# Designing a minibinder for a CheY-like receiver domain

How does a small protein hold on to a surface that is part charge and part grease? That is the problem posed by this site on a CheY-like response regulator receiver from Acaryochloris, where acidic side chains, which are costly to pull out of water, lie beside exposed hydrophobic ones. Every structure and binding outcome here is a computer prediction, and none is a measurement.

The target sequence is: MKLLLVEDDLADIELTQNGVQRSQAAIDLDWVVDGQSALSYLLREGEYQQKSLPSMILLDLNLPGIHGLQVLETIKQNDAFRMIPVIIFTTSDADRDIQKAYELGANCFIQKPASLSQYISTITSISTYWTKIAKLPIKS

The starting binder, 66 residues long, is: MIYKLIITSPKGILMQQYINSDEDRLEVLNLDSDGNIVEFEVPRDAGRVEVEFEGRTYRVRILRDD

Predicted starting complex, target first:
């Protein structure tokens, strides 16, 4: 199962790698560091020509360049990508961001915990749920 | 309270530090991968902050280790 992480913070990428590893789930983790790269990855453009579509996307809203809500909107407006589950994982807990994300088709909205143990366990739970419980339309 | 700090150097190399403190600001004293001494403070509840120190920009991610 391929997970695409869209995250500009190298510390958060490492924490996500740790949480995926601890879950022992069969996850192939790829990441990109901005919204433009996320769209290029999905379109298999430029350096991403050899990439396959991810089975799910973990998306931070606070990205350099294109904001994460715009990335989400673009994904969900494209018939080739709209079936891919998008999980928002971000520091924001603003009602406006939560409401907009769900309106645009996010599958859930998760605020990044301030606690290290909770951060890791949240990633582990996401990993376990989507590999062991949920069915995905795109199999890696 | 124990905090884990993940400090990203200008070159993108991660450094980690644990701080046991009850202060509102956490004192960072570390040595980066180039041998530069880094000494600055960060707010304990910021979650993430960028710090300019001696012409170099460091990013600090702060989590409670609880």
């Amino acid at each position: 199962m391929k997970l695409l992480l869209v995250e500009d913070d190298l510390a958060d990428i490492e924490l996500t790698q740790n949480g995926v590893q601890r879950s022992q789930a069969a996850i192939d983790l790829d990441w990109v560091v901005d919204g433009q790269s996320a769209l290029s990855y999905l379109l298999r453009e430029g350096e991403y020509q050899q990439k396959s579509l991810p089975s799910m996307i973990l998306l931070d809203l606070n990205l350099p360049g294109i904001h994460g809500l715009q990335v989400l909107e673009t994904i969900k407006q494209n018939d080739a990508f709209r079936m891919i589950p998008v999980i928002i994982f971000t520091t924001s807990d603003a009602d406006r961001d939560i409401q907009k994300a769900y309106e645009l088709g996010a599958n859930c909205f998760i605020q990044k915990p301030a606690s290290l143990s909770q951060y890791i366990s949240t990633i582990t739970s996401i990993s376990t749920y989507w590999t062991k419980i949920a069915k995905l339309p795109i199999k890696s | 309270m124990i905090y884990k700090l993940i400090i990203t150097s200008p070159k993108g190399i991660l450094m980690q530090q644990y701080i046991n403190s009850d202060e509102d600001r956490l004192e960072v004293l570390n040595l980066d991968s180039d041998g530069n001494i880094v000494e600055f403070e960060v707010p304990r509840d910021a979650g993430r902050v960028e710090v300019e120190f001696e012409g170099r920009t460091y990013r600090v991610r702060i989590l409670r280790d609880d």

In the starting model, the binder's Lys4, Ile6 and Leu63 cover a hydrophobic patch around the target's Leu15 and Leu116, while three binder arginines pair with aspartates. Each variant mutates the running best and is compared with it.

Variant 1. Arginine in place of Gly47 and tyrosine in place of Arg48 are together computed to be favorable. Gly47, in a loop, has no steady contact, whereas arginine reaches the target's Thr91 and Ala114 and hydrogen bonds to its Lys112 backbone. Tyr48 gives up a salt bridge to the target's Asp9 but lies against Asp9, Asp12 and Thr91, hydrogen bonding to Asp12 and Lys112. The broader footprint probably explains the gain, and both mutations enter the running best.

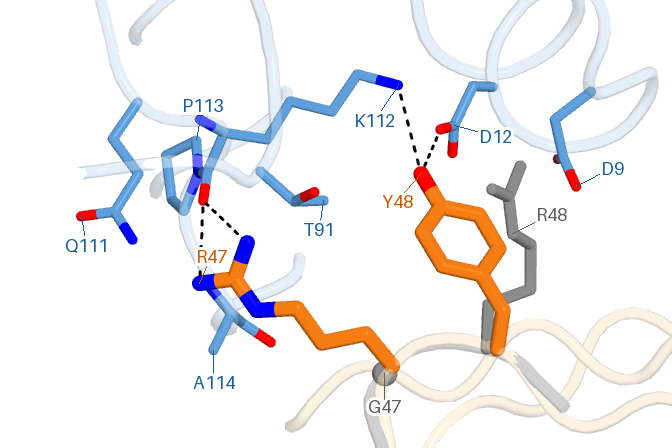
Arg47 and Tyr48 near the target's Asp9, Asp12, Thr91 and Lys112, with old side chains gray, new ones orange and target residues blue. Here and below, any dashes link polar atoms that lie close in one sampled model; the text counts only contacts that most of the models share.

Variant 2. Phenylalanine in place of Thr8, with threonine in place of Arg64, is computed to be strongly unfavorable. Thr8 only grazes the target's Leu10 and Ala11, while Arg64 makes backbone hydrogen bonds to its Ala114 and Leu116. The variant has no reliable docked arrangement. A bulky ring may crowd the interface, but either mutation could be responsible.

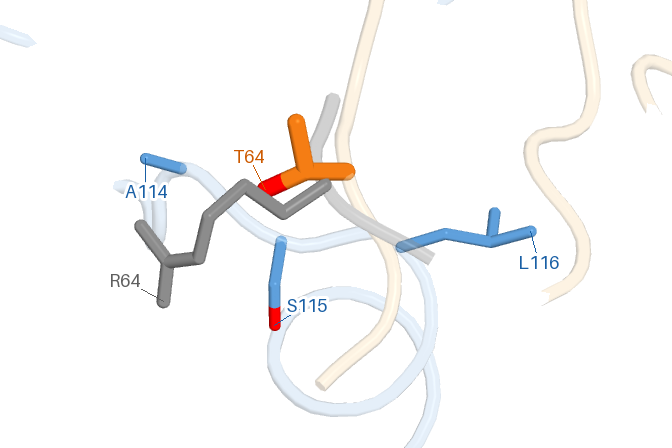
Threonine in place of Arg64, beside the target's Ala114, Ser115 and Leu116.

Variant 3. With valine in place of Thr8 and asparagine in place of Arg61, the computed result is highly unfavorable. Arg61 rests on the target's Ala11 and forms a salt bridge with its Asp12. Asparagine is shorter and neutral, which could explain why the model cannot place this binder, though valine may contribute.

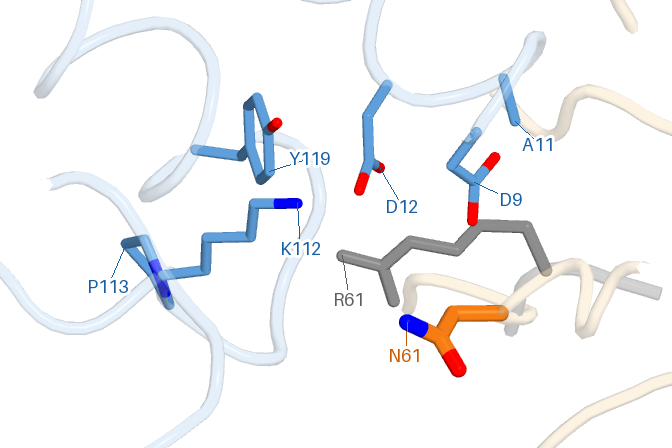
Asparagine in place of Arg61, near the target's Asp9, Ala11 and Asp12.

Variant 4. Alanine in place of Ile6 and lysine in place of Arg64 are computed to be very unfavorable. No dependable complex emerges. Lysine keeps the charge and the backbone groups, so suspicion leans toward alanine, which is probably too small to cover the target's Ala11 and Leu15 as Ile6 does.

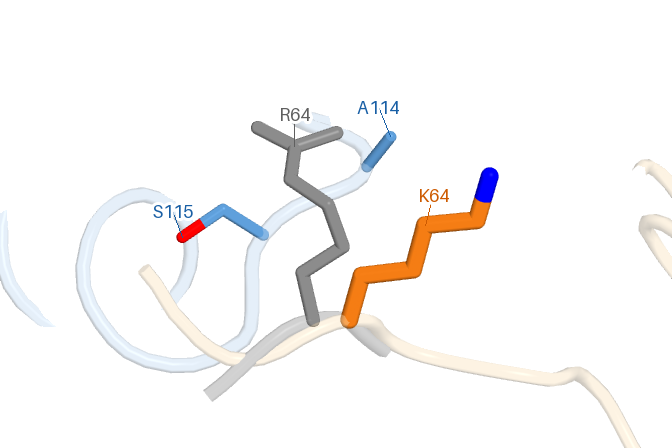
Lysine in place of Arg64, beside the target's Ala114 and Ser115.

Variant 5. Serine in place of Tyr48, alongside asparagine in place of Gly55, is computed to be sharply unfavorable. Serine merely brushes the target's Asp9, and the ring's packing and both its hydrogen bonds disappear. Binder position 55 has no steady contact before or after, so the missing tyrosine is the likelier cause. A salt bridge gained between the binder's Arg59 and the target's Asp8 does not make up for it.

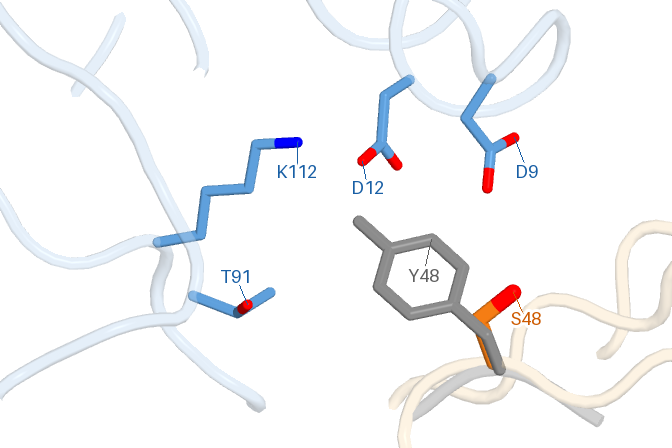
Serine in place of Tyr48, with the target's Asp9, Asp12, Thr91 and Lys112.

Variant 6. For valine in place of Ile13 and serine in place of Asp66, the prediction is strongly unfavorable. Ile13 sits against the target's Leu10 and Glu14, and the terminal Asp66 hydrogen bonds to its Ser115 and Ser117. Both replacements are shorter and may fall out of reach, but the docking is too uncertain to tell.

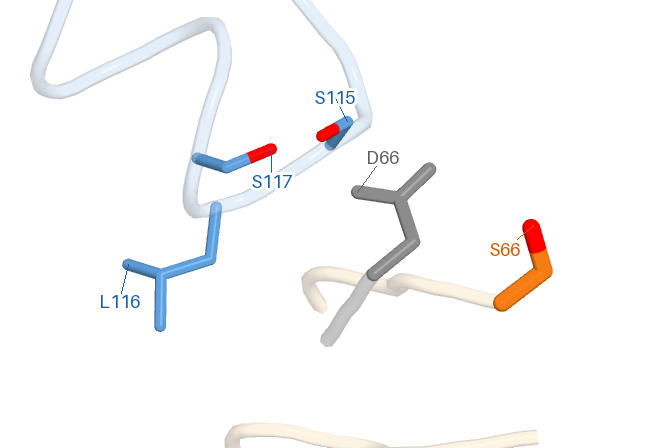
Serine in place of Asp66, by the target's Ser115, Leu116 and Ser117.

Variant 7. Tryptophan in place of Lys4 plus tyrosine in place of Leu63 is computed to be heavily unfavorable. Lys4 leans on the target's Leu116, and Leu63 nestles among its Leu15, Ser115, Leu116 and Tyr119. Aromatic rings often suit hydrophobic patches, but two may overfill this one, and no credible binding mode remains.

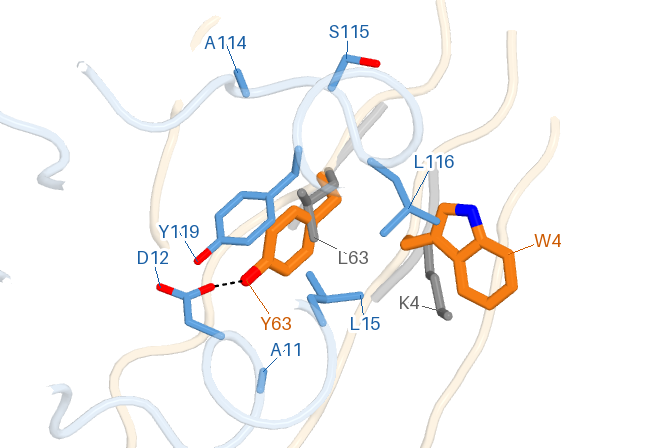
Trp4 and Tyr63 near the target's Leu15, Leu116 and Tyr119.

Variant 8. Arginine in place of Tyr48 and valine in place of Asp65 give a very unfavorable computed outcome. The binder's position becomes uncertain. Asp65 hardly meets the target's Leu116, so attention falls on the lost tyrosine contacts. Restoring the original arginine also puts a second positive charge beside the binder's Arg47, which may add to the cost.

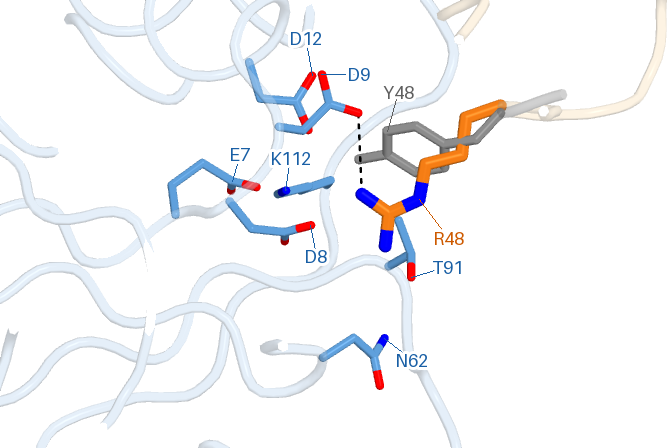
Arginine in place of Tyr48, near the target's Asp9, Asp12 and Lys112.

Variant 9. Proline in place of Tyr48, again with valine in place of Asp65, is computed to be severely unfavorable. The model finds no convincing fit. Proline lacks tyrosine's hydroxyl and tends to disrupt a strand, although the valine shared with the previous variant could also be at fault.

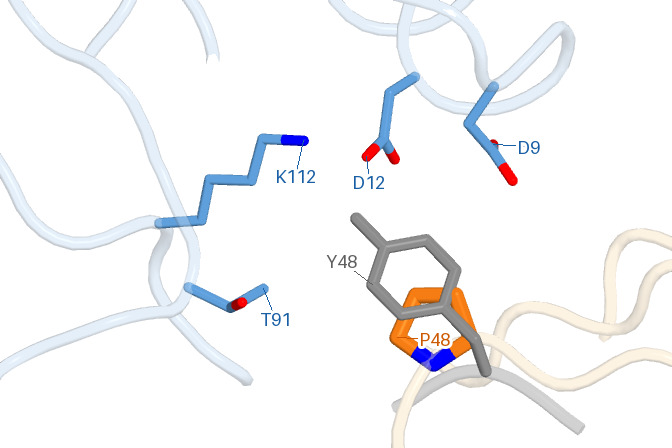
Proline in place of Tyr48, overlaid on the earlier pose with the target's Asp9, Asp12, Thr91 and Lys112.

Variant 10. Here we have glutamine in place of Arg59, tyrosine in place of Arg61 and serine in place of Asp65, a set computed to be strongly unfavorable. In the running best, these arginines pair with the target's Asp9 and Asp12, respectively. Neutralizing both plausibly leaves the acidic patch short of partners, and the complex is no longer well defined.

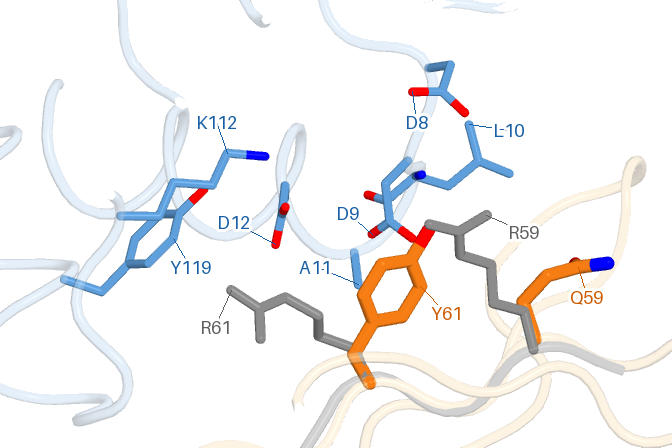
Gln59 and Tyr61, overlaid on the earlier pose near the target's Asp8, Asp9 and Asp12.

Variant 11. Aspartate in place of Ser9 and asparagine in place of Ile13 are predicted to be unfavorable by a wide margin. Ser9 only skims the target's Leu10, whereas Ile13 packs against it. Asparagine would be a poor partner for that leucine, though without a trustworthy structure this remains an inference.

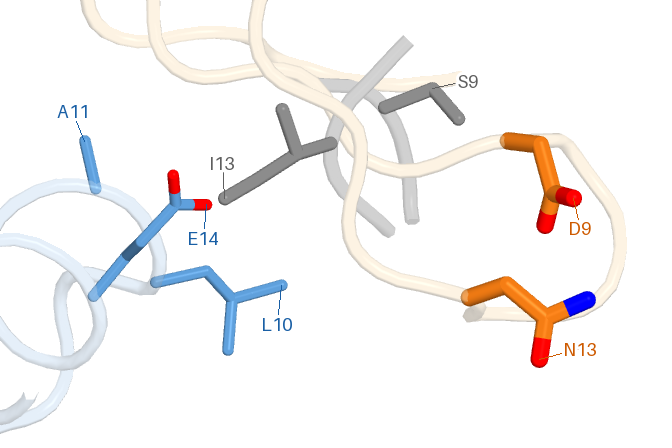
Asp9 and Asn13 of the binder, overlaid on the earlier pose by the target's Leu10, Ala11 and Glu14.

Variant 12. Tyrosine in place of Ile13, paired with asparagine in place of Arg59, is computed to be highly unfavorable. The binder cannot be placed with confidence. Asparagine cannot keep the salt bridge to the target's Asp9. Smaller, more polar and larger residues have now all fared badly at binder position 13, suggesting a snug fit, but each came with another mutation.

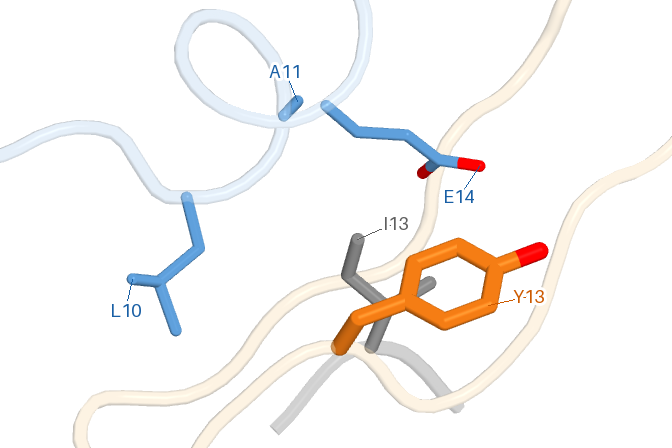
Tyrosine in place of Ile13, facing the target's Leu10, Ala11 and Glu14.

Variant 13. Aspartate in place of Gly55 and isoleucine in place of Arg64 are computed to be favorable. Asp55 has no steady target contact. Ile64 loses arginine's packing on the target's Ser115 but keeps both backbone hydrogen bonds, and the binder's Arg59 gains a salt bridge to the target's Asp8. Isoleucine suits strands and may steady this one, but threonine also suits strands, so that explanation is tentative. Both mutations join the running best.

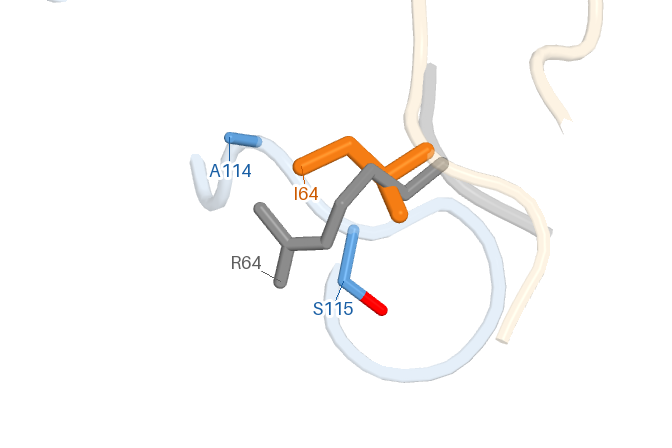
Isoleucine in place of Arg64, beside the target's Ala114 and Ser115.

Variant 14. With aspartate in place of Ser9, tyrosine in place of Gln16 and glutamate in place of Ile37, the computed change is favorable. Gln16 by now scarcely reaches the target's Glu14, while tyrosine both packs against it and hydrogen bonds to it. That is the visible gain, since neither new acid contacts the target steadily and the binder's Arg59 loses its bridge to the target's Asp8. All three mutations are carried forward. Aspartate's acceptance here also points to asparagine as the trouble in variant 11.

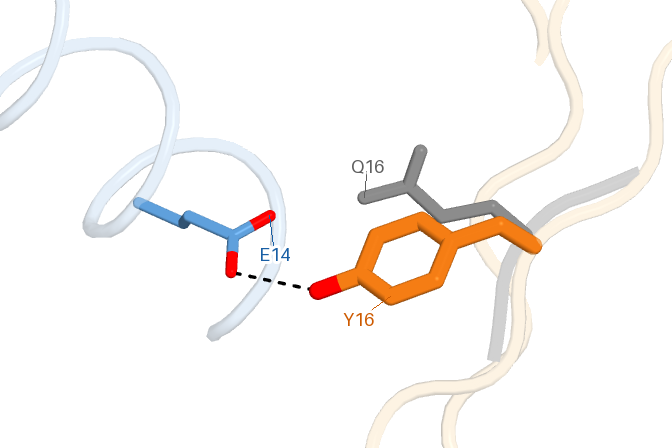
Tyrosine in place of Gln16, next to the target's Glu14.

Variant 15. Isoleucine in place of Tyr16 and histidine in place of Arg47 are computed to be markedly unfavorable. No reliable complex is found. Isoleucine's side chain cannot hydrogen bond to the target's Glu14, and histidine may be too short to reach its Lys112 backbone.

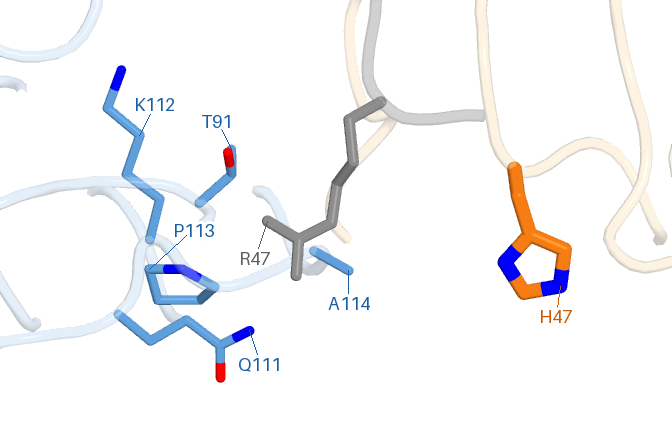
Histidine in place of Arg47, overlaid on the earlier pose by the target's Thr91, Lys112 and Ala114.

Variant 16. The calculation is strongly unfavorable for glutamine in place of Leu14 with tyrosine in place of Arg61. Leu14 offers a nonpolar surface to the target's Leu10 and Glu14, and Arg61 balances the charge on its Asp12. Either loss could explain the unresolved docking, and this is the third poor result involving Arg61.

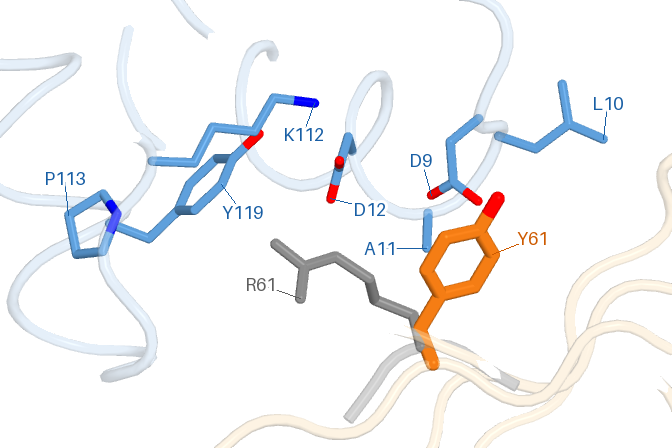
Tyrosine in place of Arg61, overlaid on the earlier pose near the target's Ala11 and Asp12.

Variant 17. Lysine in place of Tyr16, tryptophan in place of Asp65 and asparagine in place of Asp66 are together computed to be very unfavorable. Lysine might seem a natural match for the target's Glu14, but it gives up the ring's packing. Asparagine may accept hydrogen bonds from the target's Ser115 and Ser117 less well than aspartate. With no settled structure, the three effects cannot be separated.

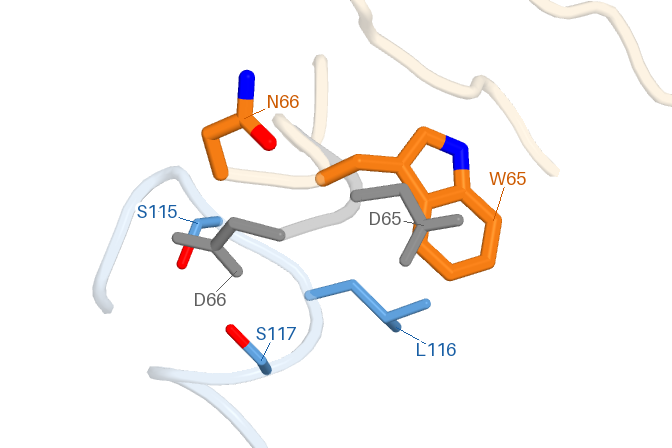
Trp65 and Asn66 by the target's Ser115, Leu116 and Ser117.

Variant 18. Lysine in place of Leu63, with tyrosine in place of Ile64, is predicted to be deeply unfavorable. The docking is again unreliable. Lysine would bring a charge among the target's Leu15, Leu116 and Tyr119, probably at a high cost, and disturbing this strand could also break the neighboring backbone hydrogen bonds.

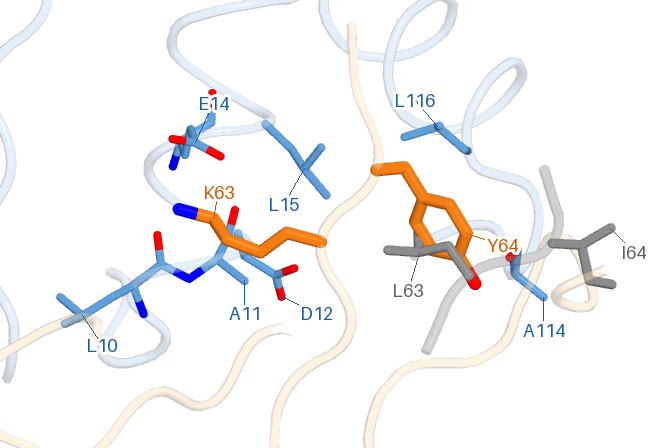
Lys63 and Tyr64, overlaid on the earlier pose near the target's Leu15, Ala114 and Leu116.

Variant 19. Arginine in place of Leu14, glutamate in place of Arg25 and valine in place of Asp65 are computed to be strongly unfavorable. No convincing pose appears. Of the three original residues, only Leu14 makes substantial contact. Arginine could in principle pair with the target's Glu14, but like glutamine it may be too polar for the adjacent Leu10.

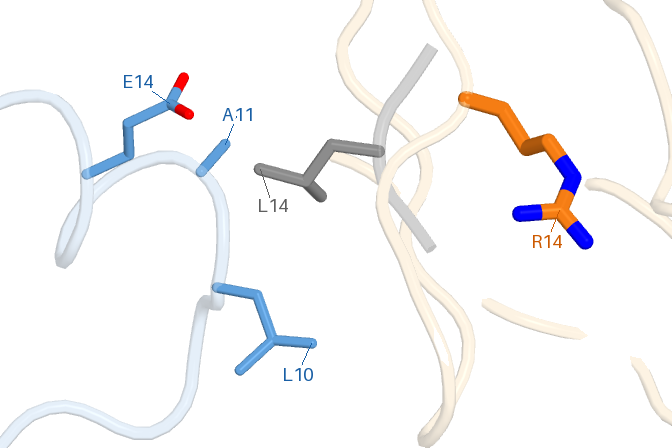
Arginine in place of Leu14, overlaid on the earlier pose by the target's Leu10, Ala11 and Glu14.

The best design overall is variant 14, which also carries the mutations of variants 1 and 13. Its interface is confidently modelled, and it is predicted to bind far better than the starting design.

Its sequence is: MIYKLIITDPKGILMYQYINSDEDRLEVLNLDSDGNEVEFEVPRDARYVEVEFEDRTYRVRILIDD

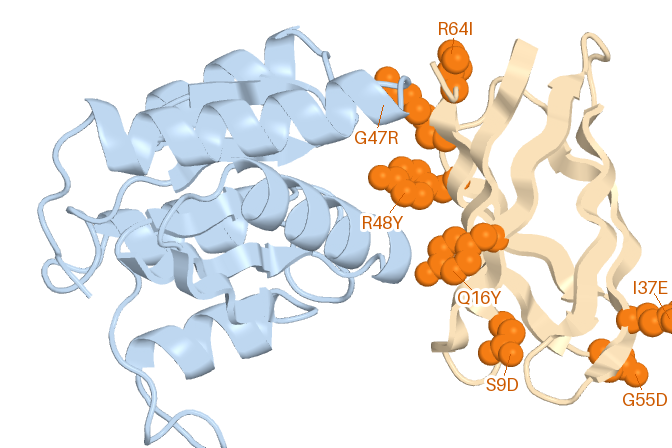
The final complex, with the target pale blue, the binder pale orange and side chains that differ from the start as orange spheres.

So what does this target want? Every variant changes several residues, so these preferences are inferred. The predictions favor aliphatic side chains at binder positions 6 and 63, over the patch around the target's Leu15, with Lys4 against the target's Leu116. They favor keeping Ile13 and Leu14 near the target's Leu10. For the target's acids, they favor arginines at binder positions 59 and 61, facing Asp9 and Asp12, and tyrosines at 16 and 48, which both pack and hydrogen bond at Glu14 and Asp12.

Along the target's stretch from Lys112 to Ser117, the predictions favor hydrogen bonding from the binder's Arg47, the backbone of Ile64 and the carboxylate of Asp66. Acids are tolerated away from the contact, at binder positions 9, 37 and 55. The mutations to avoid, on these predictions, are those that shrink, enlarge or add polarity to the aliphatic contacts, neutralize the paired arginines, or give up either tyrosine, even for an apparently complementary charge.